Substitutions in a nanobody against a phage integrase domain

The surface this nanobody covered was made of short stretches of helix and their adjoining loops, with hydrophobic side chains lying beside polar groups. It belonged to the target, a phage integrase N-terminal SAM-like domain-containing protein from Gammaproteobacteria. All structures and outcomes here were computed, with no affinity measurements behind them.

Target sequence: MMCKPGSPFLASIYEQMLTARYAIATINAYLYWIKFFIRYHQLRHPLSLGEAEVQQCLTFLACERRVAAKTQAQALNALVFLYKSVLQRPLGLSMAFQHSSKSPSCLVS

Starting nanobody: QVQLVESGGGLVQAGGSLRLSCAASGSITFIFGMGWYRQAPGKQREVVATSYSGGVTSYADSVKGRFTISRDNDKNTVDLQMNNLKPEDTADYYCRAGVVIRSLGEYEYWGQGTQVTVSS

Structure prediction before any mutation:
Amino acid sequence: MMCKPGSPFLASIYEQMLTARYAIATINAYLYWIKFFIRYHQLRHPLSLGEAEVQQCLTFLACERRVAAKTQAQALNALVFLYKSVLQRPLGLSMAFQHSSKSPSCLVS
Amino acid sequence: QVQLVESGGGLVQAGGSLRLSCAASGSITFIFGMGWYRQAPGKQREVVATSYSGGVTSYADSVKGRFTISRDNDKNTVDLQMNNLKPEDTADYYCRAGVVIRSLGEYEYWGQGTQVTVSS
Repeated sequence: MMCKPGSPFLASIYEQMLTARYAIATINAYLYWIKFFIRYHQLRHPLSLGEAEVQQCLTFLACERRVAAKTQAQALNALVFLYKSVLQRPLGLSMAFQHSSKSPSCLVS
Repeated sequence: QVQLVESGGGLVQAGGSLRLSCAASGSITFIFGMGWYRQAPGKQREVVATSYSGGVTSYADSVKGRFTISRDNDKNTVDLQMNNLKPEDTADYYCRAGVVIRSLGEYEYWGQGTQVTVSS
């Protein structure tokens, strides 16, 4: 199951957030992270992905890209919104991932 | 494949009501949006109402307060309740759906249309 960049699905997310009166900056930030997540998983559609793939992406941000904690939190918020509000398949509360910090504990298995 | 089948069109007097229905069938994993468009003779096709996956709805200004879109995710249907119809509402009405088909990806489909004629 594939999701093209600029897809009708992504366009529908923009339209419904605009209709629900989200601030433009929030819409752009959420779409940025949703697109990042799709690209990270080789253009696989988010409906074929789930908690494990979200955890993997967030851990990558912390361990490989070493993004600030605030940046990783923004990505998490966007993906929570995607699964809860758009796909109506909320992520589980016990989802685990490596958090961004000054000294992240990134184990190599 | 996916098919969209509209029903409910017809001839009605001004001030009357009609309910359009559209059923989506086929290999559908997820419907990310369903809506209604219309095209009057000599005019461009225009959006009438849209129902997004999250429950958000949008309406053209010309139909706000008169038309109501509703969606049944269990039956993959979208309905348009049209009240207080005016001659200006005369058009071919088309169902549109944005869908995800498991191994194939994202697609948009159109129905064949249903004619609505509002006489004065």

Residues are numbered sequentially along each chain, not by an antibody scheme. The binder's CDR1 loop lay against the target's Pro8, Phe9, Ser12, Leu47 and Leu87. CDR2 met the helix running through Gln16 and the segment around Val86, while CDR3 reached Pro8, Phe9 and His45. Each variant was made from, and compared with, the best design so far, called the template.

The first substitution, E108F, replaced the CDR3 glutamate that rested against the target's Pro8. Relative to the template, it seemed in the prediction to disfavor complex formation. The model could not place the variant reliably. Aromatic rings often stack well on proline, but this site may have preferred a flexible, polar side chain.

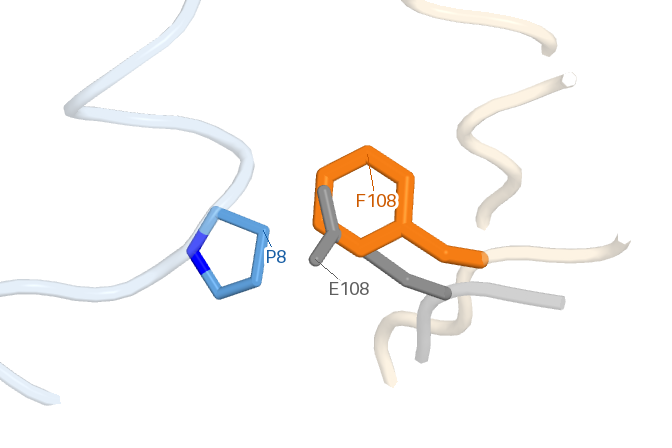
E108F beside target Pro8, with the old side chain gray, the new one orange and target residues blue. Only one of the repeated predictions is pictured each time, with dashes for its possible hydrogen bonds; the text counts only contacts that most of the models share.

G54R+V56F altered CDR2, where Gly54 brushed the target's Gln16, Ser85 and Gln88, and Val56 lay against its Gln16 and Thr19. The pair lowered predicted affinity sharply, and no dependable pose emerged. Both substitutions added bulk near Gln16, so crowding was plausible, though their effects could not be separated.

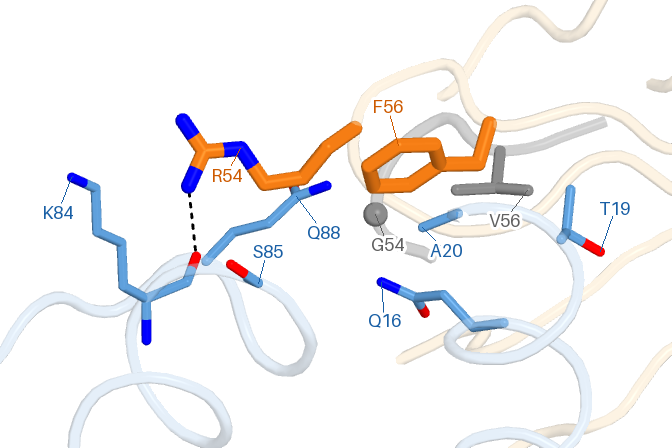
G54R+V56F with target Gln16, Thr19, Ser85 and Gln88.

S53N+G105L changed two loops. Ser53 in CDR2 hydrogen-bonded to the target's Val86 backbone and, through its own backbone, to Gln88, while Gly105 in CDR3 grazed the target's Met2. Following these substitutions, the binder was predicted to bind much more weakly. Its placement became uncertain. Asparagine may have been too long for serine's bonding geometry, or leucine may have restricted a turn that needed glycine.

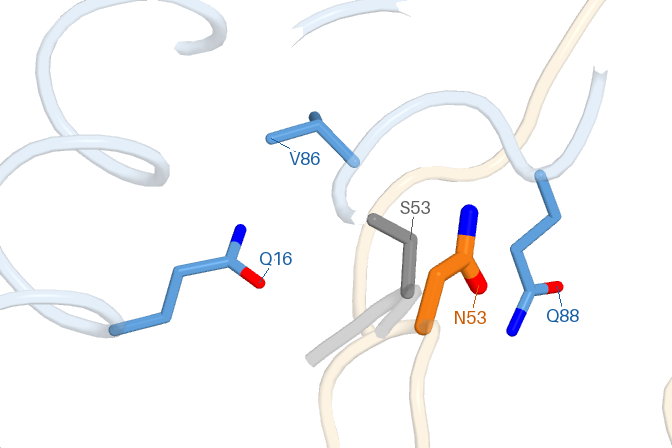
S53N laid onto the template's pose, with target Gln16, Val86 and Gln88.

F30H changed the CDR1 phenylalanine that nestled against the target's Leu47 and Leu87. After it, the binder showed a large computed loss in affinity and had no trustworthy pose. Histidine kept a flat ring, but its polar nitrogens were probably poor partners for two leucines.

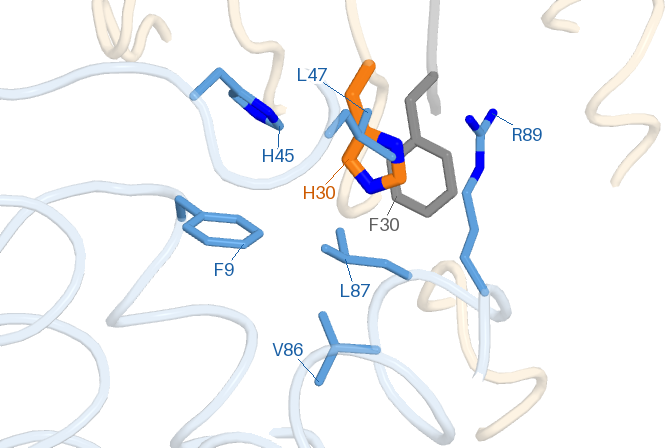
F30H with target Leu47, Leu87 and their neighbors.

F30S put a small polar residue in place of that same leucine-facing ring. Against the target, this variant performed far worse than the template in the model. Again the complex was ill defined. Together, the two results suggested that position 30 needed a sizable hydrophobic side chain.

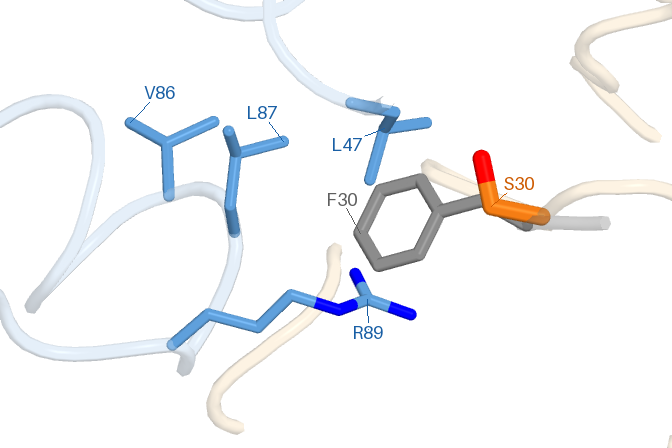
F30S laid onto the template's pose, with target Leu47 and Leu87.

G54Y returned to the binder's glycine at the edge of target Gln16, Ser85 and Gln88. What it did, basically, was reduce predicted binding. No reliable arrangement was found. Glycine's light contact need not have meant spare room, and it can also adopt backbone angles that strain other residues.

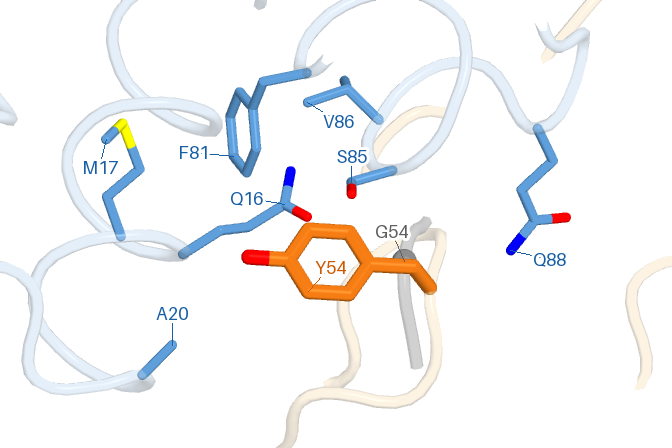
G54Y with target Gln16, Ser85, Val86 and Gln88.

G54E placed an acid in the same spot, by the target's Gln16, Ser85 and Gln88. Relative to the template, it appeared to disfavor the modelled complex strongly, leaving the pose unresolved. Acidic, aromatic and, in a pair, basic replacements had now all lost ground, which pointed to space or backbone shape more than charge.

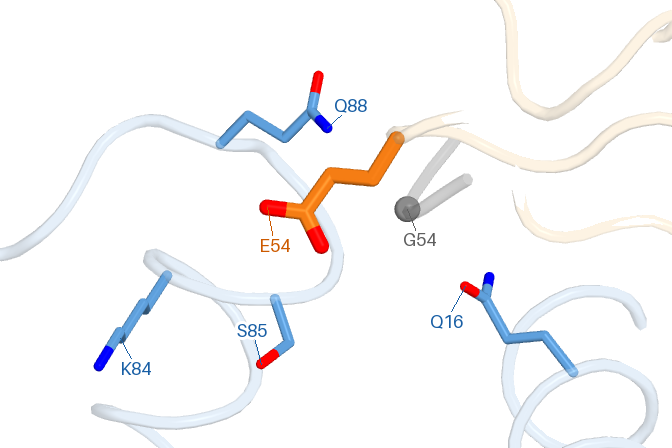
G54E laid onto the template's pose, with target Gln16, Lys84, Ser85 and Gln88.

E106M replaced a well-connected CDR3 residue. Glu106 hydrogen-bonded to the target's Ser7, His45 and Phe9 backbone, and also leaned on Phe9 and His45. The substitution lowered computed affinity greatly, and the binder could not be positioned with confidence. Methionine has similar reach but no carboxylate, and a carboxylate suits the exposed backbone NH groups at the start of a helix, where Phe9 sat.

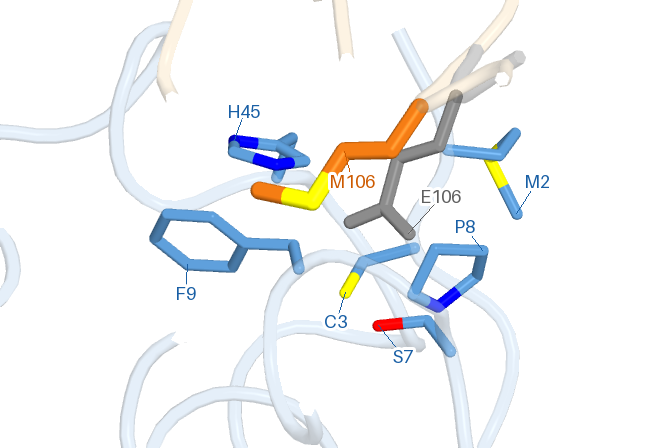
E106M laid onto the template's pose, with target Ser7, Phe9 and His45.

S53L acted alone on the binder's serine that bonded to target Val86 and Gln88. Following it, the binder was expected to bind more weakly. The model settled on no clear pose. Leucine cannot hydrogen-bond through its side chain, so it probably left the target's backbone without a partner while adding bulk.

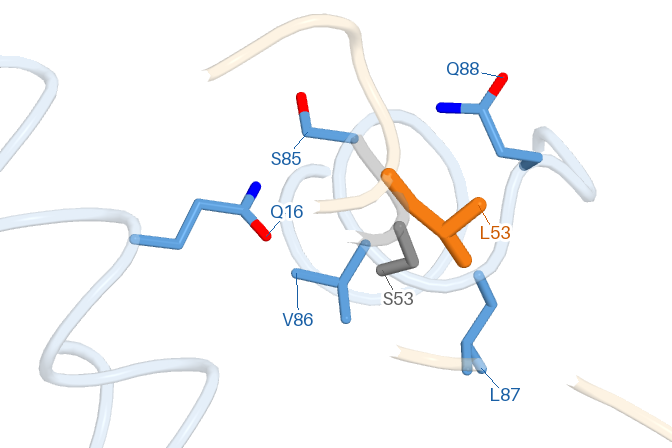
S53L with target Gln16, Val86 and Gln88.

S53T added a methyl group to the same serine, with its bonds to target Val86 and Gln88. After it, the binder showed a predicted gain in affinity, and this variant became the template. Thr53 kept the bond to the Val86 backbone, lost the one to Gln88, and added bonds to the target's Gln16 and Ser85 backbone. Elsewhere, the binder's Phe32 backbone gained a hydrogen bond to target Ser12, Glu106 came against target Pro8, and Tyr52 lost contact with Ser12. Threonine's branch may have held the hydroxyl where it could link two target helices.

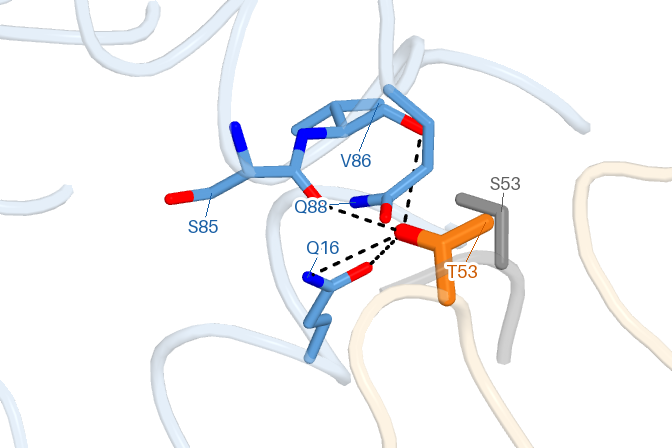
S53T with target Gln16, Ser85, Val86 and Gln88.

Y52L replaced the CDR2 tyrosine that hydrogen-bonded to the target's Glu15 and lay along Glu15 and Gln16. Against the target, the variant was predicted to perform far worse than the template. It yielded no credible pose. Leucine lacked both the hydroxyl and the broad ring, and either loss could have mattered.

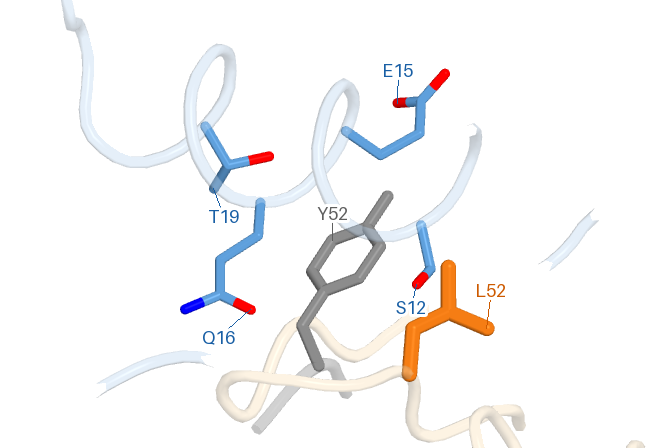
Y52L with target Ser12, Glu15, Gln16 and Thr19.

T53K exchanged the threonine bonded to the target's Gln16 and to its Ser85 and Val86 backbone. Its effect was to reduce modelled binding severely, with the binder's position left in doubt. Lysine can donate hydrogen bonds, but its amine probably sat too far out to serve such close partners.

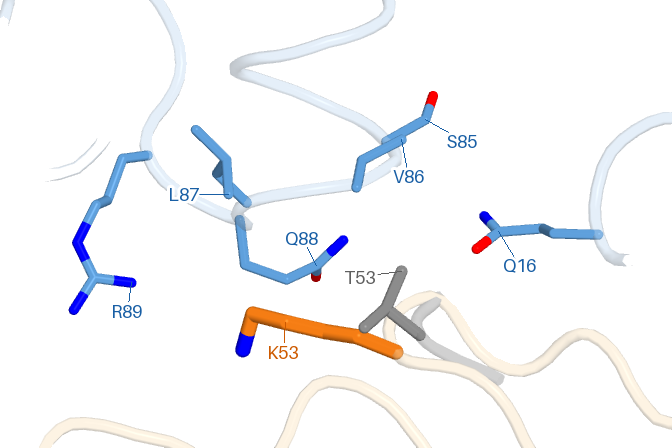
T53K laid onto the template's pose, with target Gln16, Ser85 and Val86.

F32G+T53D removed Thr53's links to target Gln16, Ser85 and Val86, along with a CDR1 ring. That residue, Phe32, covered the target's Pro8, Phe9 and Ser12 and bonded to Ser12 through its backbone. Relative to the template, the pair seemed to disfavor the predicted complex. The binder took a different pose, with Gly32 skimming target Leu93 and Met95, and Asp53 contacting Phe97 and His99 and hydrogen-bonding to the latter. Either substitution may have undermined the original site, and the new contacts apparently did not compensate.

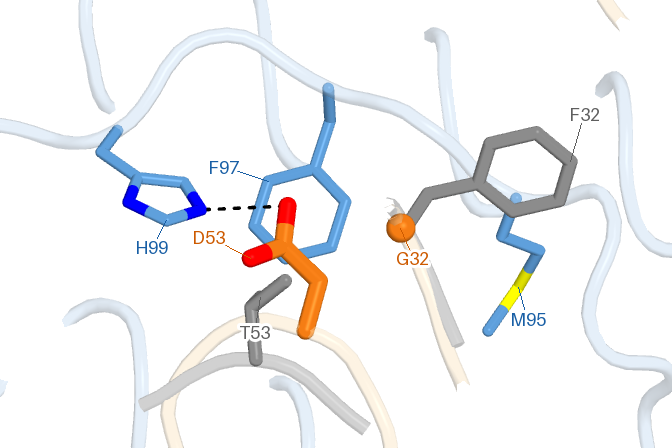
F32G+T53D with the old binder laid onto the new pose, near target Met95, Phe97 and His99.

T29I changed a CDR1 threonine that only grazed the target's Arg89. It raised predicted affinity and was carried into the template. Ile29 remained peripheral, lightly touching target Leu47 as well as Arg89. It may have extended the hydrophobic patch around the binder's Phe30, but such faint contacts did not fully explain the gain.

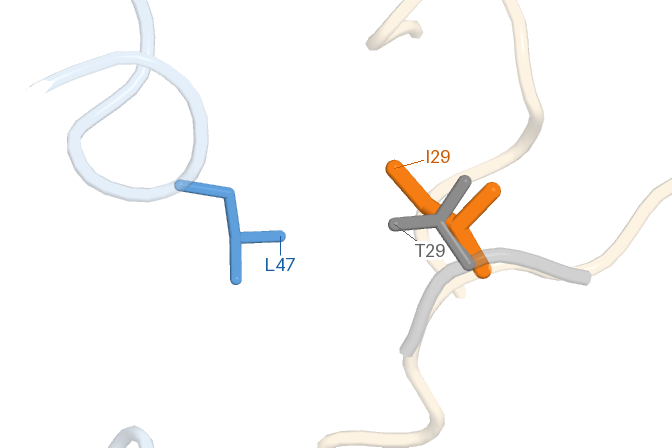
T29I beside target Leu47.

T53I swapped the hydroxyl-bearing branch of Thr53, bonded to target Gln16, Ser85 and Val86, for an all-carbon one. Following it, the binder was computed to bind much more weakly. Ile53 rested against target Val86 and Gln88 but made none of those hydrogen bonds. Since isoleucine branches as threonine does, branching alone was apparently not enough without the hydroxyl.

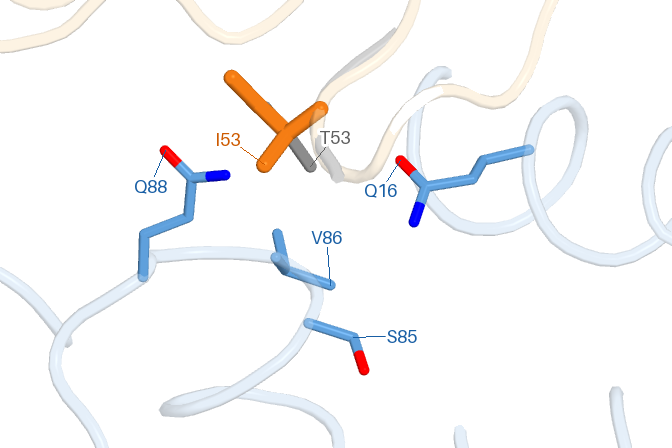
T53I with target Gln16, Ser85, Val86 and Gln88.

I29A+E108D shortened two binder residues: Ile29, just reaching target Leu47 and Arg89, and Glu108, lying against target Pro8. After the pair, the binder showed a predicted loss in affinity. Ala29 kept only a glancing contact with Arg89, and Asp108 had no consistent partner. Lost reach at either position could have been responsible.

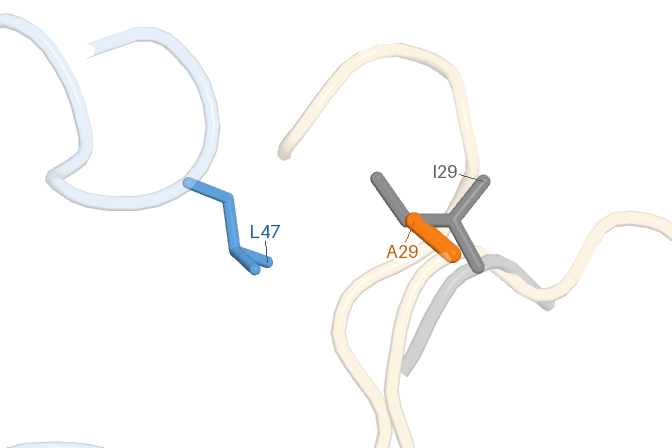
I29A beside target Leu47.

L104G removed a CDR3 side chain that, in this template, leaned against the target's His45. Against the target, the variant performed far worse in the prediction. Gly104 made no stable contact. The cost probably came from uncovering His45, from making the loop more flexible, or from both.

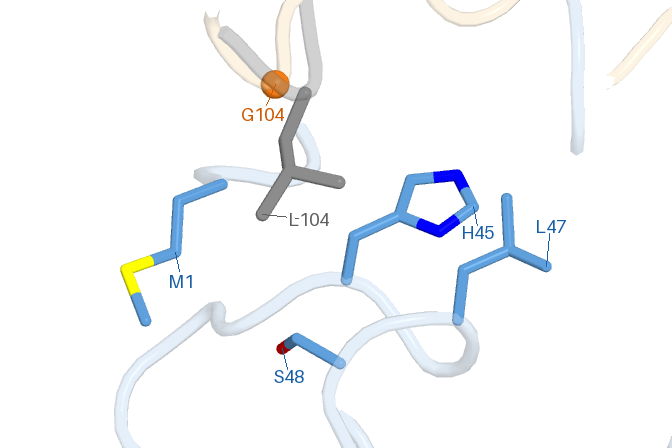
L104G with target Met1, His45, Leu47 and Ser48.

S58H+E106D changed Ser58 in CDR2, which just reached the target's Thr19, and Glu106 in CDR3, with its bonds to target Ser7, His45 and the Phe9 backbone. What the pair did was boost predicted binding, and it became the template. His58 made fuller contact with Thr19. Asp106 gave up Ser7 and His45 but still touched Phe9 and bonded to its backbone. Neither substitution could be credited alone, but alongside E106M the result suggested that the carboxylate's bond at Phe9 mattered more than glutamate's length.

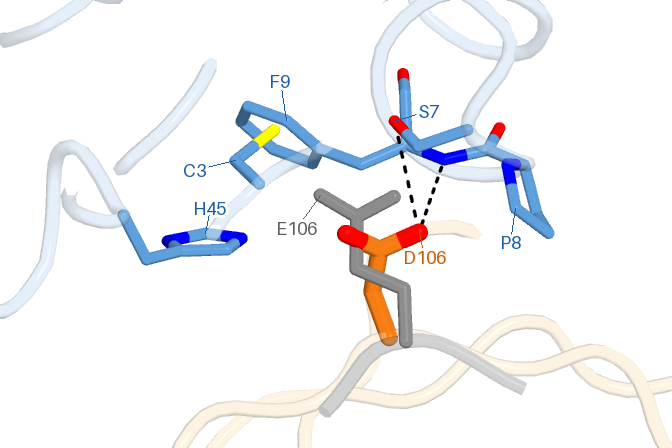
E106D with target Ser7, Pro8, Phe9 and His45.

The best design overall carried T29I+S53T+S58H+E106D. It was predicted to bind far better than the starting nanobody, with a confidently modelled interface.

Final nanobody: QVQLVESGGGLVQAGGSLRLSCAASGSIIFIFGMGWYRQAPGKQREVVATSYTGGVTHYADSVKGRFTISRDNDKNTVDLQMNNLKPEDTADYYCRAGVVIRSLGDYEYWGQGTQVTVSS

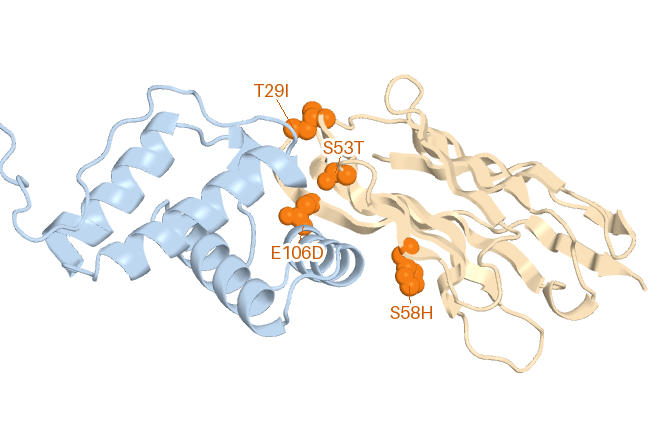
The final complex, with the target pale blue, the binder pale orange and side chains differing from the start as orange spheres.

For this target, the predictions favored a large hydrophobic residue at binder position 30 against target Leu47 and Leu87, with isoleucine beside it at 29. They favored tyrosine at 52 for target Glu15, threonine's short hydroxyl at 53 for Gln16 and the Ser85 and Val86 backbone, and glycine at 54. In CDR3 they favored leucine at 104, an acid at 106 for the target's Phe9 backbone, and glutamate at 108 by Pro8. The binder's Phe32 covered target Pro8 and Phe9, Val56 and His58 covered Thr19, and Val100 met His45 and Leu47, though none was tested alone. The predictions argued against polar residues at 30, long or nonpolar ones at 53, bulk at 54, and stripping away the ring at 52, the side chain at 104 or the carboxylate at 106.